# Shaping a minibinder against a PadR-family protein

The starting design is a helical minibinder of 87 residues that lays its fourth helix across the target, with its first and third helices touching at the sides. The target is a *Deinococcus* protein containing a PadR transcription regulator N-terminal domain.

Target sequence: MARVPHTSPHTRAVLAALLAAYPAHRYGYDLSKQTELKSGTLYPILQRLHEQGYLVAEWEASPHAGKPPRHIYRLTEDGLRLAREQRGENQRLRLKGALA

Starting binder sequence: PGEEEYLEENREEFEALLRRMGVGLDEDEFARAMARAMYLAARGDYAEAGEVLTDAFEDQSEEDAMDLAGAAFFLIMELLRRRRARQ

Folding the sequences together gives this model.
């Protein structure tokens, strides 16, 4: 069986948003806006990707004075590879659709 | 396990998270919201868990509430993972 993880459309959208920011991090709000996913769908995906080693989830190291600290998300090297593989699959499907 | 069991097991971590966030919420009220969200998440009711968490931060801006709810959700899922590993 293929070694590439099977991903849902929502997971691919999250990976695409993180890839677009790479190597910069994203806040959850930015990811929610970019993917149009609500917290109840977005955060289980982020947590699962983190558990699987595909992203870093951590507190911002130097938050602005007088502001609450924020949780940030960024792809790992493994996550970058996965996100690129998923992007390539989407581009392949779009090219096939364009010939229709 | 019910909400009260999750609260009893995890109150210190919930209160520590609130202190890290630095927002002016009542500690007991926040810990109970966390326990409810953890109960819902354990049942797979993720949308409802997300609503409970976002509502707990309703006095914050939409952006801040979303991000704070996300941090809370991450802790809940980690605690559930640890709990399952002990079984």
């Amino acid at each position: 069986m293929a070694r590439v993880p099977h991903t849902s459309p929502h997971t691919r959208a999250v990976l695409a948003a993180l890839l677009a920011a790479y190597p910069a991090h994203r806040y959850g709000y930015d990811l929610s806006k970019q993917t149009e996913l609500k917290s109840g769908t977005l955060y289980p995906i982020l947590q699962r990707l983190h558990e699987q080693g595909y992203l870093v989830a951590e507190w911002e190291a130097s938050p602005h004075a007088g502001k609450p600290p924020r949780h940030i998300y960024r792809l790992t090297e493994d996550g970058l590879r996965l996100a690129r593989e998923q992007r390539g699959e989407n581009q392949r499907l779009r090219l096939k659709g364009a010939l229709a | 396990p019910g909400e009260e069991e999750y609260l009893e097991e995890n109150r210190e971590e919930f209160e520590a998270l609130l202190r890290r966030m630095g927002v002016g919420l009542d500690e007991d009220e926040f810990a109970r919201a966390m326990a409810r969200a953890m109960y819902l998440a354990a049942r797979g009711d993720y949308a409802e868990a997300g609503e409970v968490l976002t509502d707990a931060f309703e006095d914050q801006s939409e952006e801040d509430a979303m991000d704070l709810a996300g941090a809370a959700f991450f802790l809940i899922m980690e605690l559930l993972r640890r709990r399952r590993a002990r079984q």

Near the beginning of helix 4, the binder's Glu62, Glu63, Met66 and Asp67 gather around target Tyr29. Farther along, binder Phe73, Phe74, Met77 and Arg81 follow the target helix bearing Tyr43, Gln47 and Glu51. Helix 1 rests against target Trp59, and helix 3 reaches target Pro44.

All structures here are computer models, and the effects on binding are predicted from them rather than measured. Each variant makes one edit to the binder and is compared with the parent, the best design up to that point.

## The middle of helix 4

Q: Binder Phe73 lies against target Tyr43 and Pro44. What comes of changing phenylalanine 73 to glutamate?

A: The modelled interface deteriorates. Glu73 still meets Tyr43 but loses Pro44. The target's aromatic and proline rings probably suit a broad nonpolar partner better than a carboxylate, which prefers water.

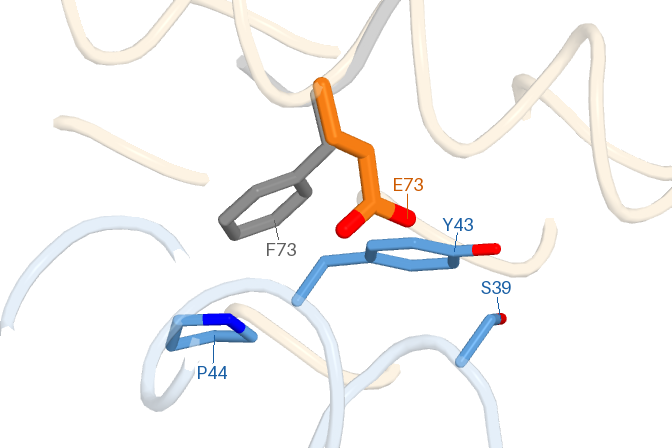
Phenylalanine 73 to glutamate, with the old side chain in gray, the new one in orange, and target Ser39, Tyr43 and Pro44 in blue. Here and below, any dashes link polar atoms that lie close in one sampled model; the discussion ignores those that don't recur across predictions.

Q: Binder Ala71 touches Trp59 and His71 on the target's strands. How does alanine 71 to lysine fare?

A: The modelled interface holds about level, and the parent stays. Lys71 keeps both neighbours and adds a backbone hydrogen bond with His71. Elsewhere, packing is lost between binder Leu17, Met66 and Arg81 and target Trp59, Ser32 and Glu51, respectively, which may cancel the gain.

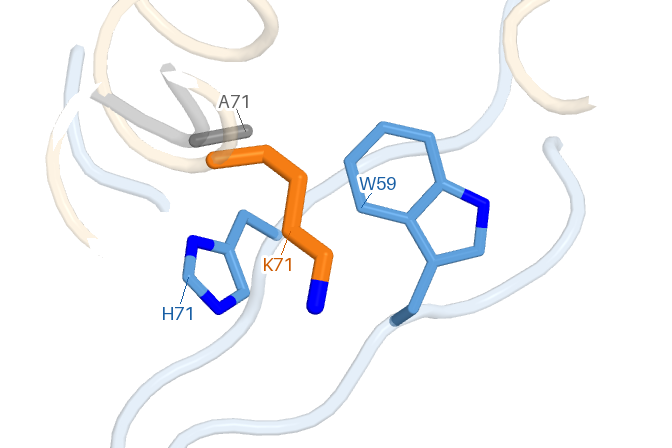
Alanine 71 to lysine, beside target Trp59 and His71.

Q: Binder Asp67 hydrogen-bonds to the backbone of target Gly28 and Tyr29 and forms a salt bridge with target Arg70. What does aspartate 67 to proline do?

A: The modelled interface deteriorates sharply, and the binder cannot be placed reliably. Proline has no carboxylate to continue those interactions, and its ring may also distort helix 4.

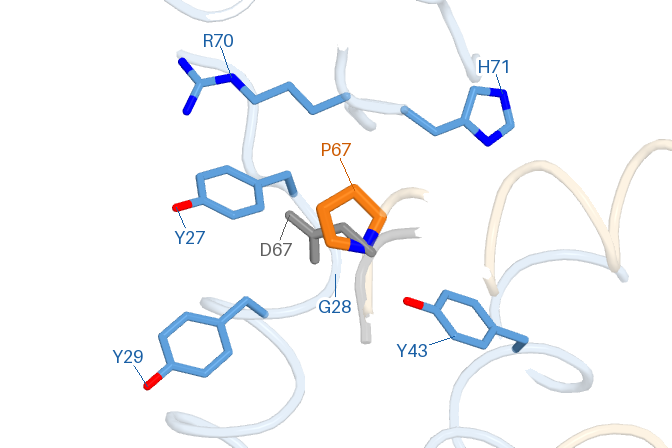
Aspartate 67 to proline, near target Gly28, Tyr29 and Arg70.

Q: With the same hydrogen bonds and salt bridge in the parent, what follows from aspartate 67 to valine?

A: Again the modelled interface deteriorates greatly, leaving no trustworthy bound arrangement. Valine is close to aspartate in size but nonpolar, which suggests that the site depends on the carboxylate's chemistry.

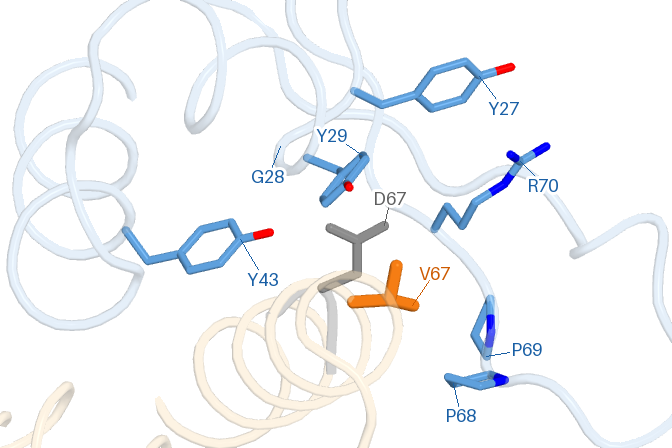
Aspartate 67 to valine, with target Gly28, Tyr29 and Arg70.

Q: Binder Gly70 only grazes target Tyr43 and Tyr73. What happens on changing glycine 70 to arginine?

A: There is a large deterioration in the modelled interface, and the binder's position becomes uncertain. A long, charged side chain probably finds too little room where the helix passes these rings.

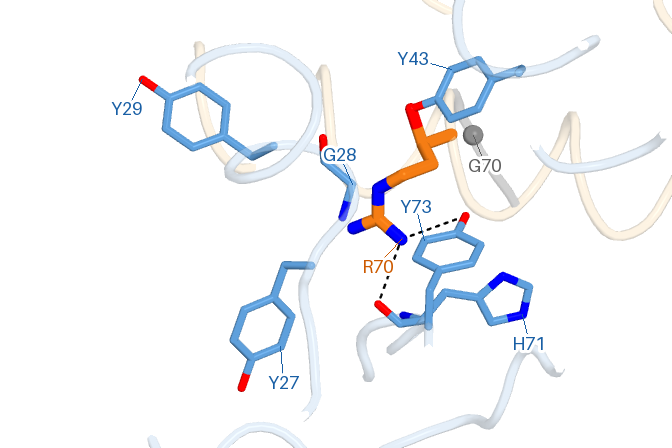
Glycine 70 to arginine, near target Tyr29, Tyr43 and Tyr73.

Q: Binder Asp67 still links the target's Gly28 and Tyr29 backbone with its Arg70. What is the effect of aspartate 67 to threonine?

A: The modelled interface deteriorates. Thr67 rests against Arg70 without the hydrogen bonds or salt bridge, and binder Glu63 loses its own salt bridge to that arginine. A neutral hydroxyl seems a poor substitute for the carboxylate.

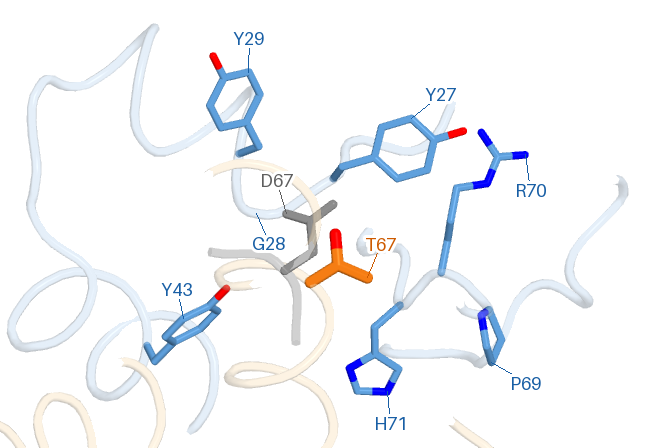
Aspartate 67 to threonine, beside target Gly28, Tyr29 and Arg70.

## The charged rim

Q: Binder Glu63 contacts target Tyr29 and pairs with target Arg70, while sitting near the like charge of target Asp30. How does glutamate 63 to tyrosine compare?

A: This variant's modelled interface deteriorates. Tyr63 lies against target Tyr27, Tyr29 and Arg70, while binder Met66 slips off target Ser32. The lost salt bridge apparently matters more than the added packing and the relief from Asp30.

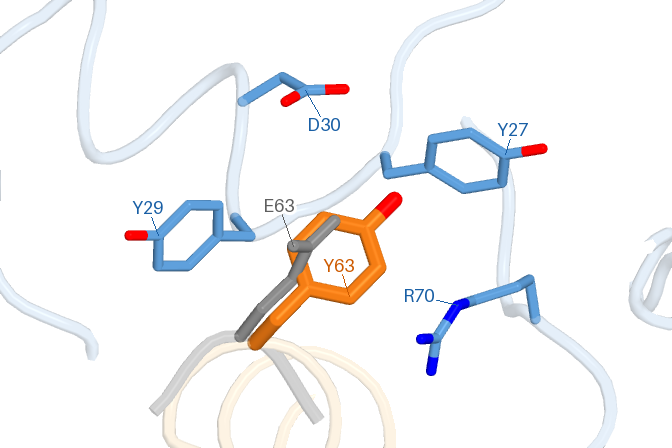
Glutamate 63 to tyrosine, among target Tyr27, Tyr29, Asp30 and Arg70.

Q: On helix 1, binder Arg20 leans on target Trp59. What results from arginine 20 to glutamate?

A: Reversing the charge makes the modelled interface deteriorate. Glu20 scarcely reaches target Trp59 and Pro69. Binder Asp67 also loses its bond to target Gly28, and binder Met66 its contact with target Ser32. Tryptophan's electron-rich ring likely prefers a long cation to a shorter anion.

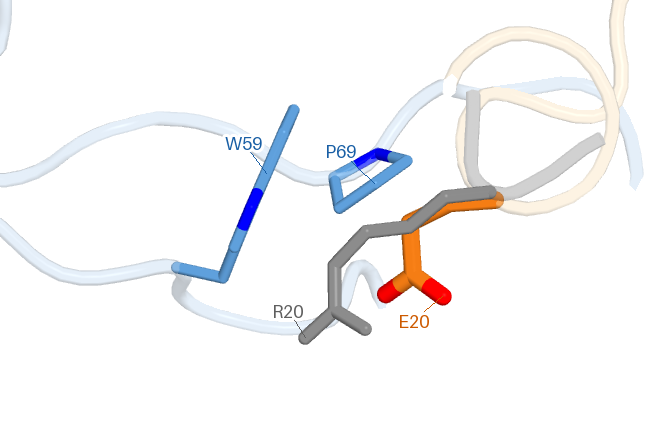
Arginine 20 to glutamate, near target Trp59 and Pro69.

## Between the target's helices and strands

Q: Binder Gly70 has no side chain and makes only faint contact with target Tyr43 and Tyr73. What about glycine 70 to phenylalanine?

A: The modelled interface deteriorates, although Phe70 nestles among target Gly28, Leu42, Tyr43, Leu46 and Tyr73. Binder Met66 loses its contact with target Ser39 and its backbone hydrogen bond with Tyr43. Taken with the arginine variant, this suggests that bulk here disturbs the seating of the helix.

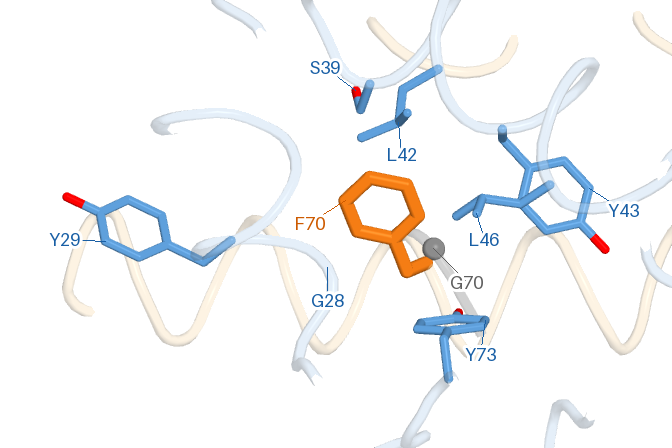
Glycine 70 to phenylalanine, among target Gly28, Leu42, Tyr43, Leu46 and Tyr73.

Q: Binder Ala71 offers a methyl group to target Trp59 and His71. What does alanine 71 to glutamine bring?

A: The modelled interface improves, and this variant becomes the parent. Gln71 keeps both contacts and hydrogen-bonds to the backbone of target Pro69. Binder Glu63 loses its packing with target Arg70 but also its closeness to target Asp30. Glutamine's reach and polar tip may fit this spot without the wider packing losses seen with lysine.

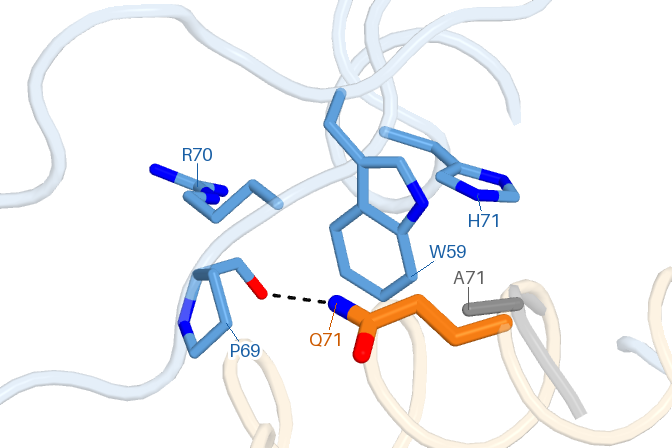
Alanine 71 to glutamine, with target Trp59, Pro69 and His71.

Q: Binder Gln71 now touches target Trp59 and His71 and bonds to the backbone of target Pro69. How does glutamine 71 to glutamate turn out?

A: The modelled interface is about as good as before, so glutamine stays. Glu71 retains the packing and hydrogen-bonds to the backbone and side chain of His71 instead of Pro69. Binder Tyr46 and Phe73 gain contacts around target Gly40, while binder Phe74 loses His71. Either polar group seems workable at this length.

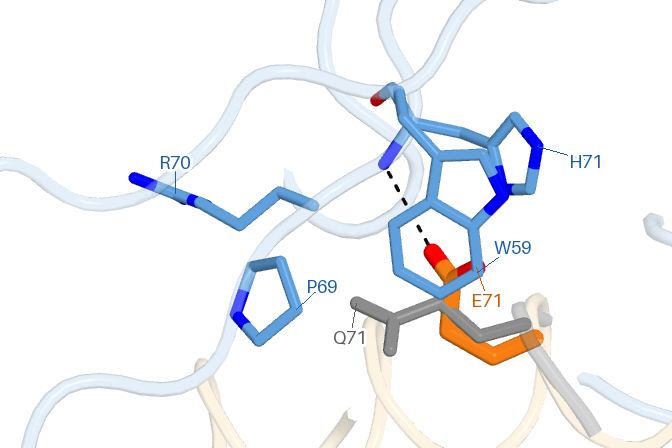
Glutamine 71 to glutamate, with target Trp59, Pro69 and His71.

## Around target Ser39 and Tyr43

Q: On helix 3, binder Thr54 just brushes target Ser39. What happens with threonine 54 to glutamate?

A: The edit improves the modelled interface and is carried forward. Glu54 hydrogen-bonds to Ser39, probably because the longer side chain spans a gap that threonine cannot.

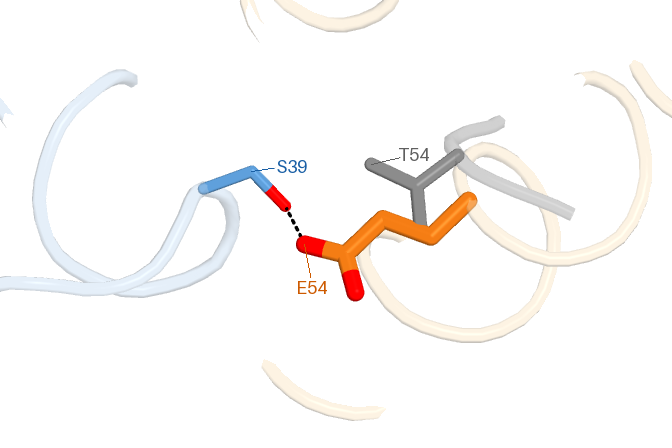
Threonine 54 to glutamate, beside target Ser39.

Q: Binder Ala69 is at the edge of contact with target Ser39 and Tyr43. What follows from alanine 69 to threonine?

A: The modelled interface improves, and Thr69 joins Glu54 and Gln71 in the parent. It fits against Tyr43, plausibly filling a small gap. Binder Tyr46 and Met77 also reach target Gly40 and Pro44, respectively, and the bond from binder Gln71 to target Pro69, absent in the preceding model, returns.

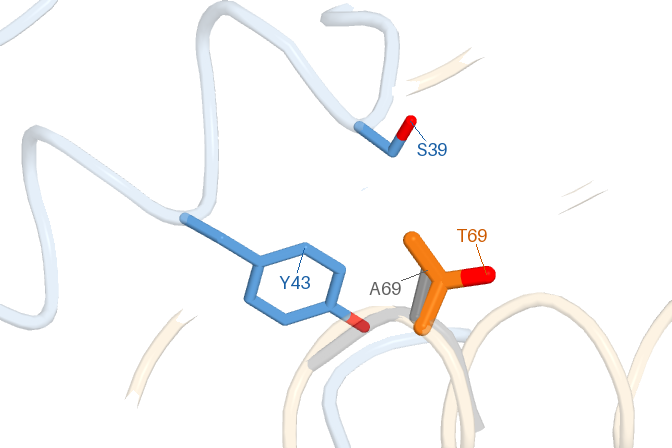
Alanine 69 to threonine, near target Ser39 and Tyr43.

## The target loop bearing Pro68 and Arg70

Q: In this parent, binder Asp67 bonds to the backbone of target Tyr29 and pairs with target Arg70. How does aspartate 67 to threonine fare in this setting?

A: Here the modelled interface deteriorates severely. Thr67 merely touches Arg70, and binder Glu63 stops packing against that residue. The improvements elsewhere apparently cannot make up for the missing carboxylate.

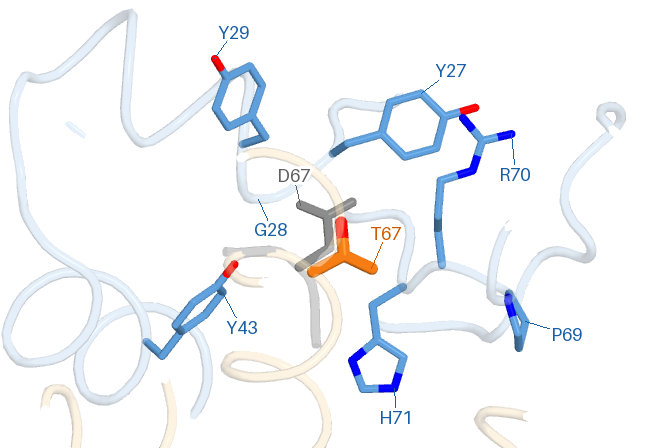
Aspartate 67 to threonine, near target Gly28, Tyr29 and Arg70.

Q: Binder Leu68 rests on target Pro68. What is the result of leucine 68 to phenylalanine?

A: The modelled interface comes out much the same, and leucine is kept. Phe68 meets the same proline, while binder Gln71 switches its hydrogen bond from target Pro69 to target His71 amid other shifts. Either nonpolar side chain seems able to cover this patch.

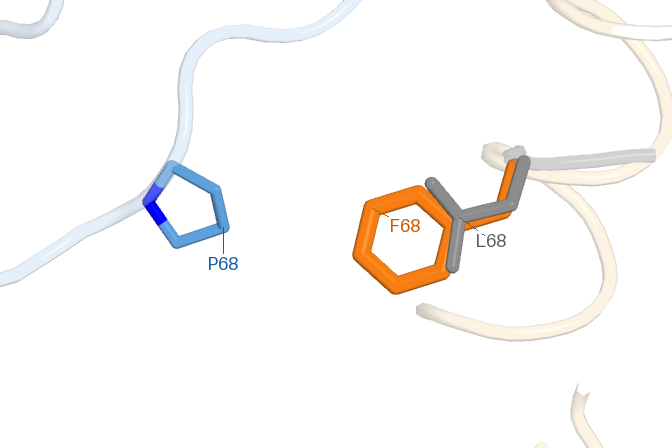
Leucine 68 to phenylalanine, against target Pro68.

## Along the target helix from Ser39 to Glu51

Q: Binder Phe74 sits among target Leu46, Gln47, His50, Ala57, His71 and Tyr73. What does phenylalanine 74 to asparagine do?

A: It makes the modelled interface deteriorate. Asn74 touches and hydrogen-bonds to His71 but leaves the other neighbours, and binder Met77 loses target Pro44. The new bond probably cannot repay the loss of a ring that fills the pocket.

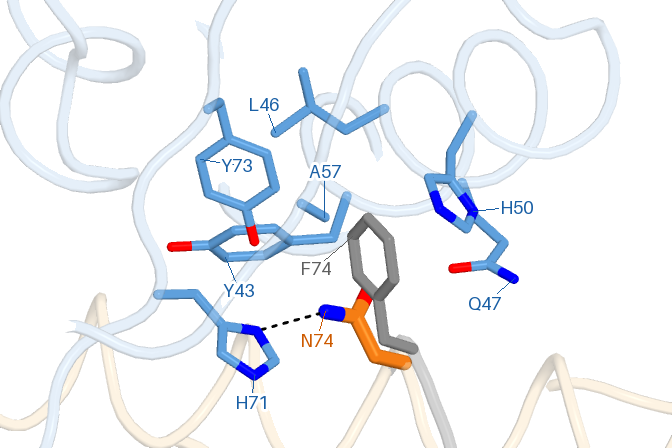
Phenylalanine 74 to asparagine, among target Leu46, Gln47, His50, Ala57, His71 and Tyr73.

Q: Binder Gly50, on helix 3, lightly skims target Ser39. What comes of glycine 50 to arginine?

A: The modelled interface deteriorates steeply. Arg50 presses on Ser39, but binder Tyr46 loses target Gly40 and Pro44, and binder Glu62 loses target Tyr29. Despite some new packing around target Arg70, the large side chain may wedge helix 3 away.

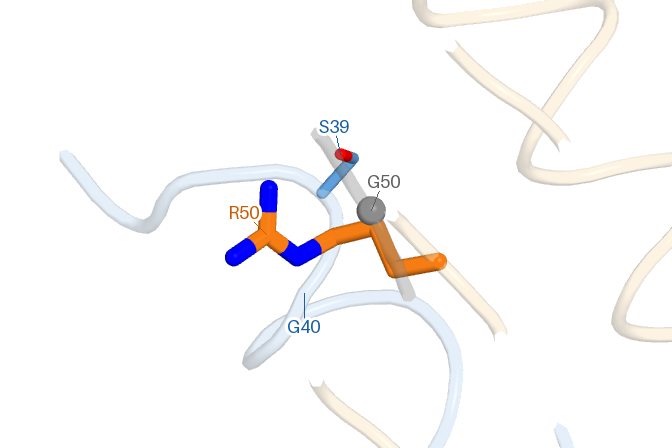
Glycine 50 to arginine, beside target Ser39 and Gly40.

Q: Binder Glu78 makes marginal contact with target Gln47. How does glutamate 78 to aspartate compare?

A: The modelled interface is essentially unchanged, and the parent stands. Asp78 likewise hardly meets Gln47, so shortening this side chain probably removes little of use.

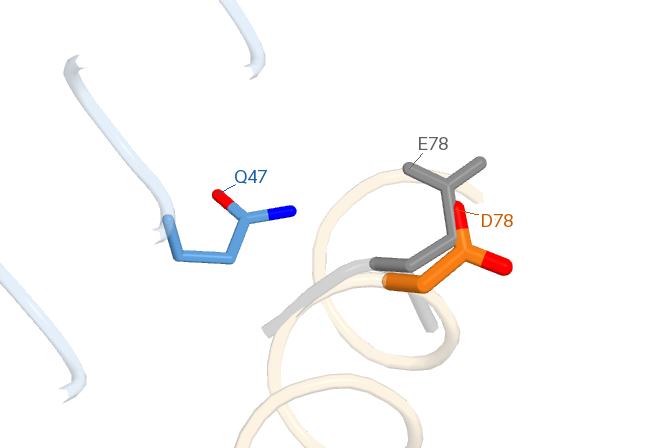
Glutamate 78 to aspartate, near target Gln47.

## What the target wants

The best design carries alanine 71 to glutamine, threonine 54 to glutamate and alanine 69 to threonine. Its modelled interface improves greatly on the start and is predicted with confidence.

Final binder sequence: PGEEEYLEENREEFEALLRRMGVGLDEDEFARAMARAMYLAARGDYAEAGEVLEDAFEDQSEEDAMDLTGQAFFLIMELLRRRRARQ

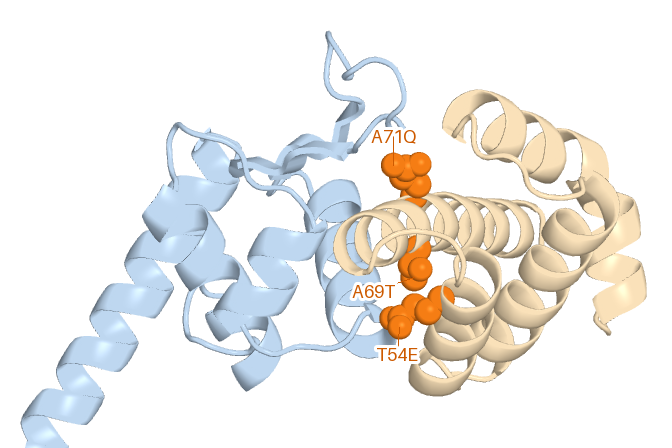
The whole final complex, with the target in pale blue, the binder in pale orange and side chains that differ from the start as orange spheres.

The predictions favor an interface carried by binder helix 4. They prefer aspartate at 67, joining the target's Tyr29 backbone and Arg70, supported by glutamate at 63. They also favor aromatic rings at 73, over target Tyr43 and Pro44, and at 74, in the pocket beside target Leu46 and Tyr73. On helix 1, arginine is preferred to glutamate at 20, against target Trp59.

Around that core, the models reward modest extensions of the binder: glutamine or glutamate at 71 to reach the target's backbone, glutamate at 54 for target Ser39, and threonine at 69 for target Tyr43. Binder positions 68 and 78 tolerate the similar side chains tried there.

The predictions argue against replacing binder Asp67, trading Phe73 or Phe74 for smaller polar residues, or putting large side chains in place of Gly50 and Gly70, where new contacts can come at the expense of existing ones.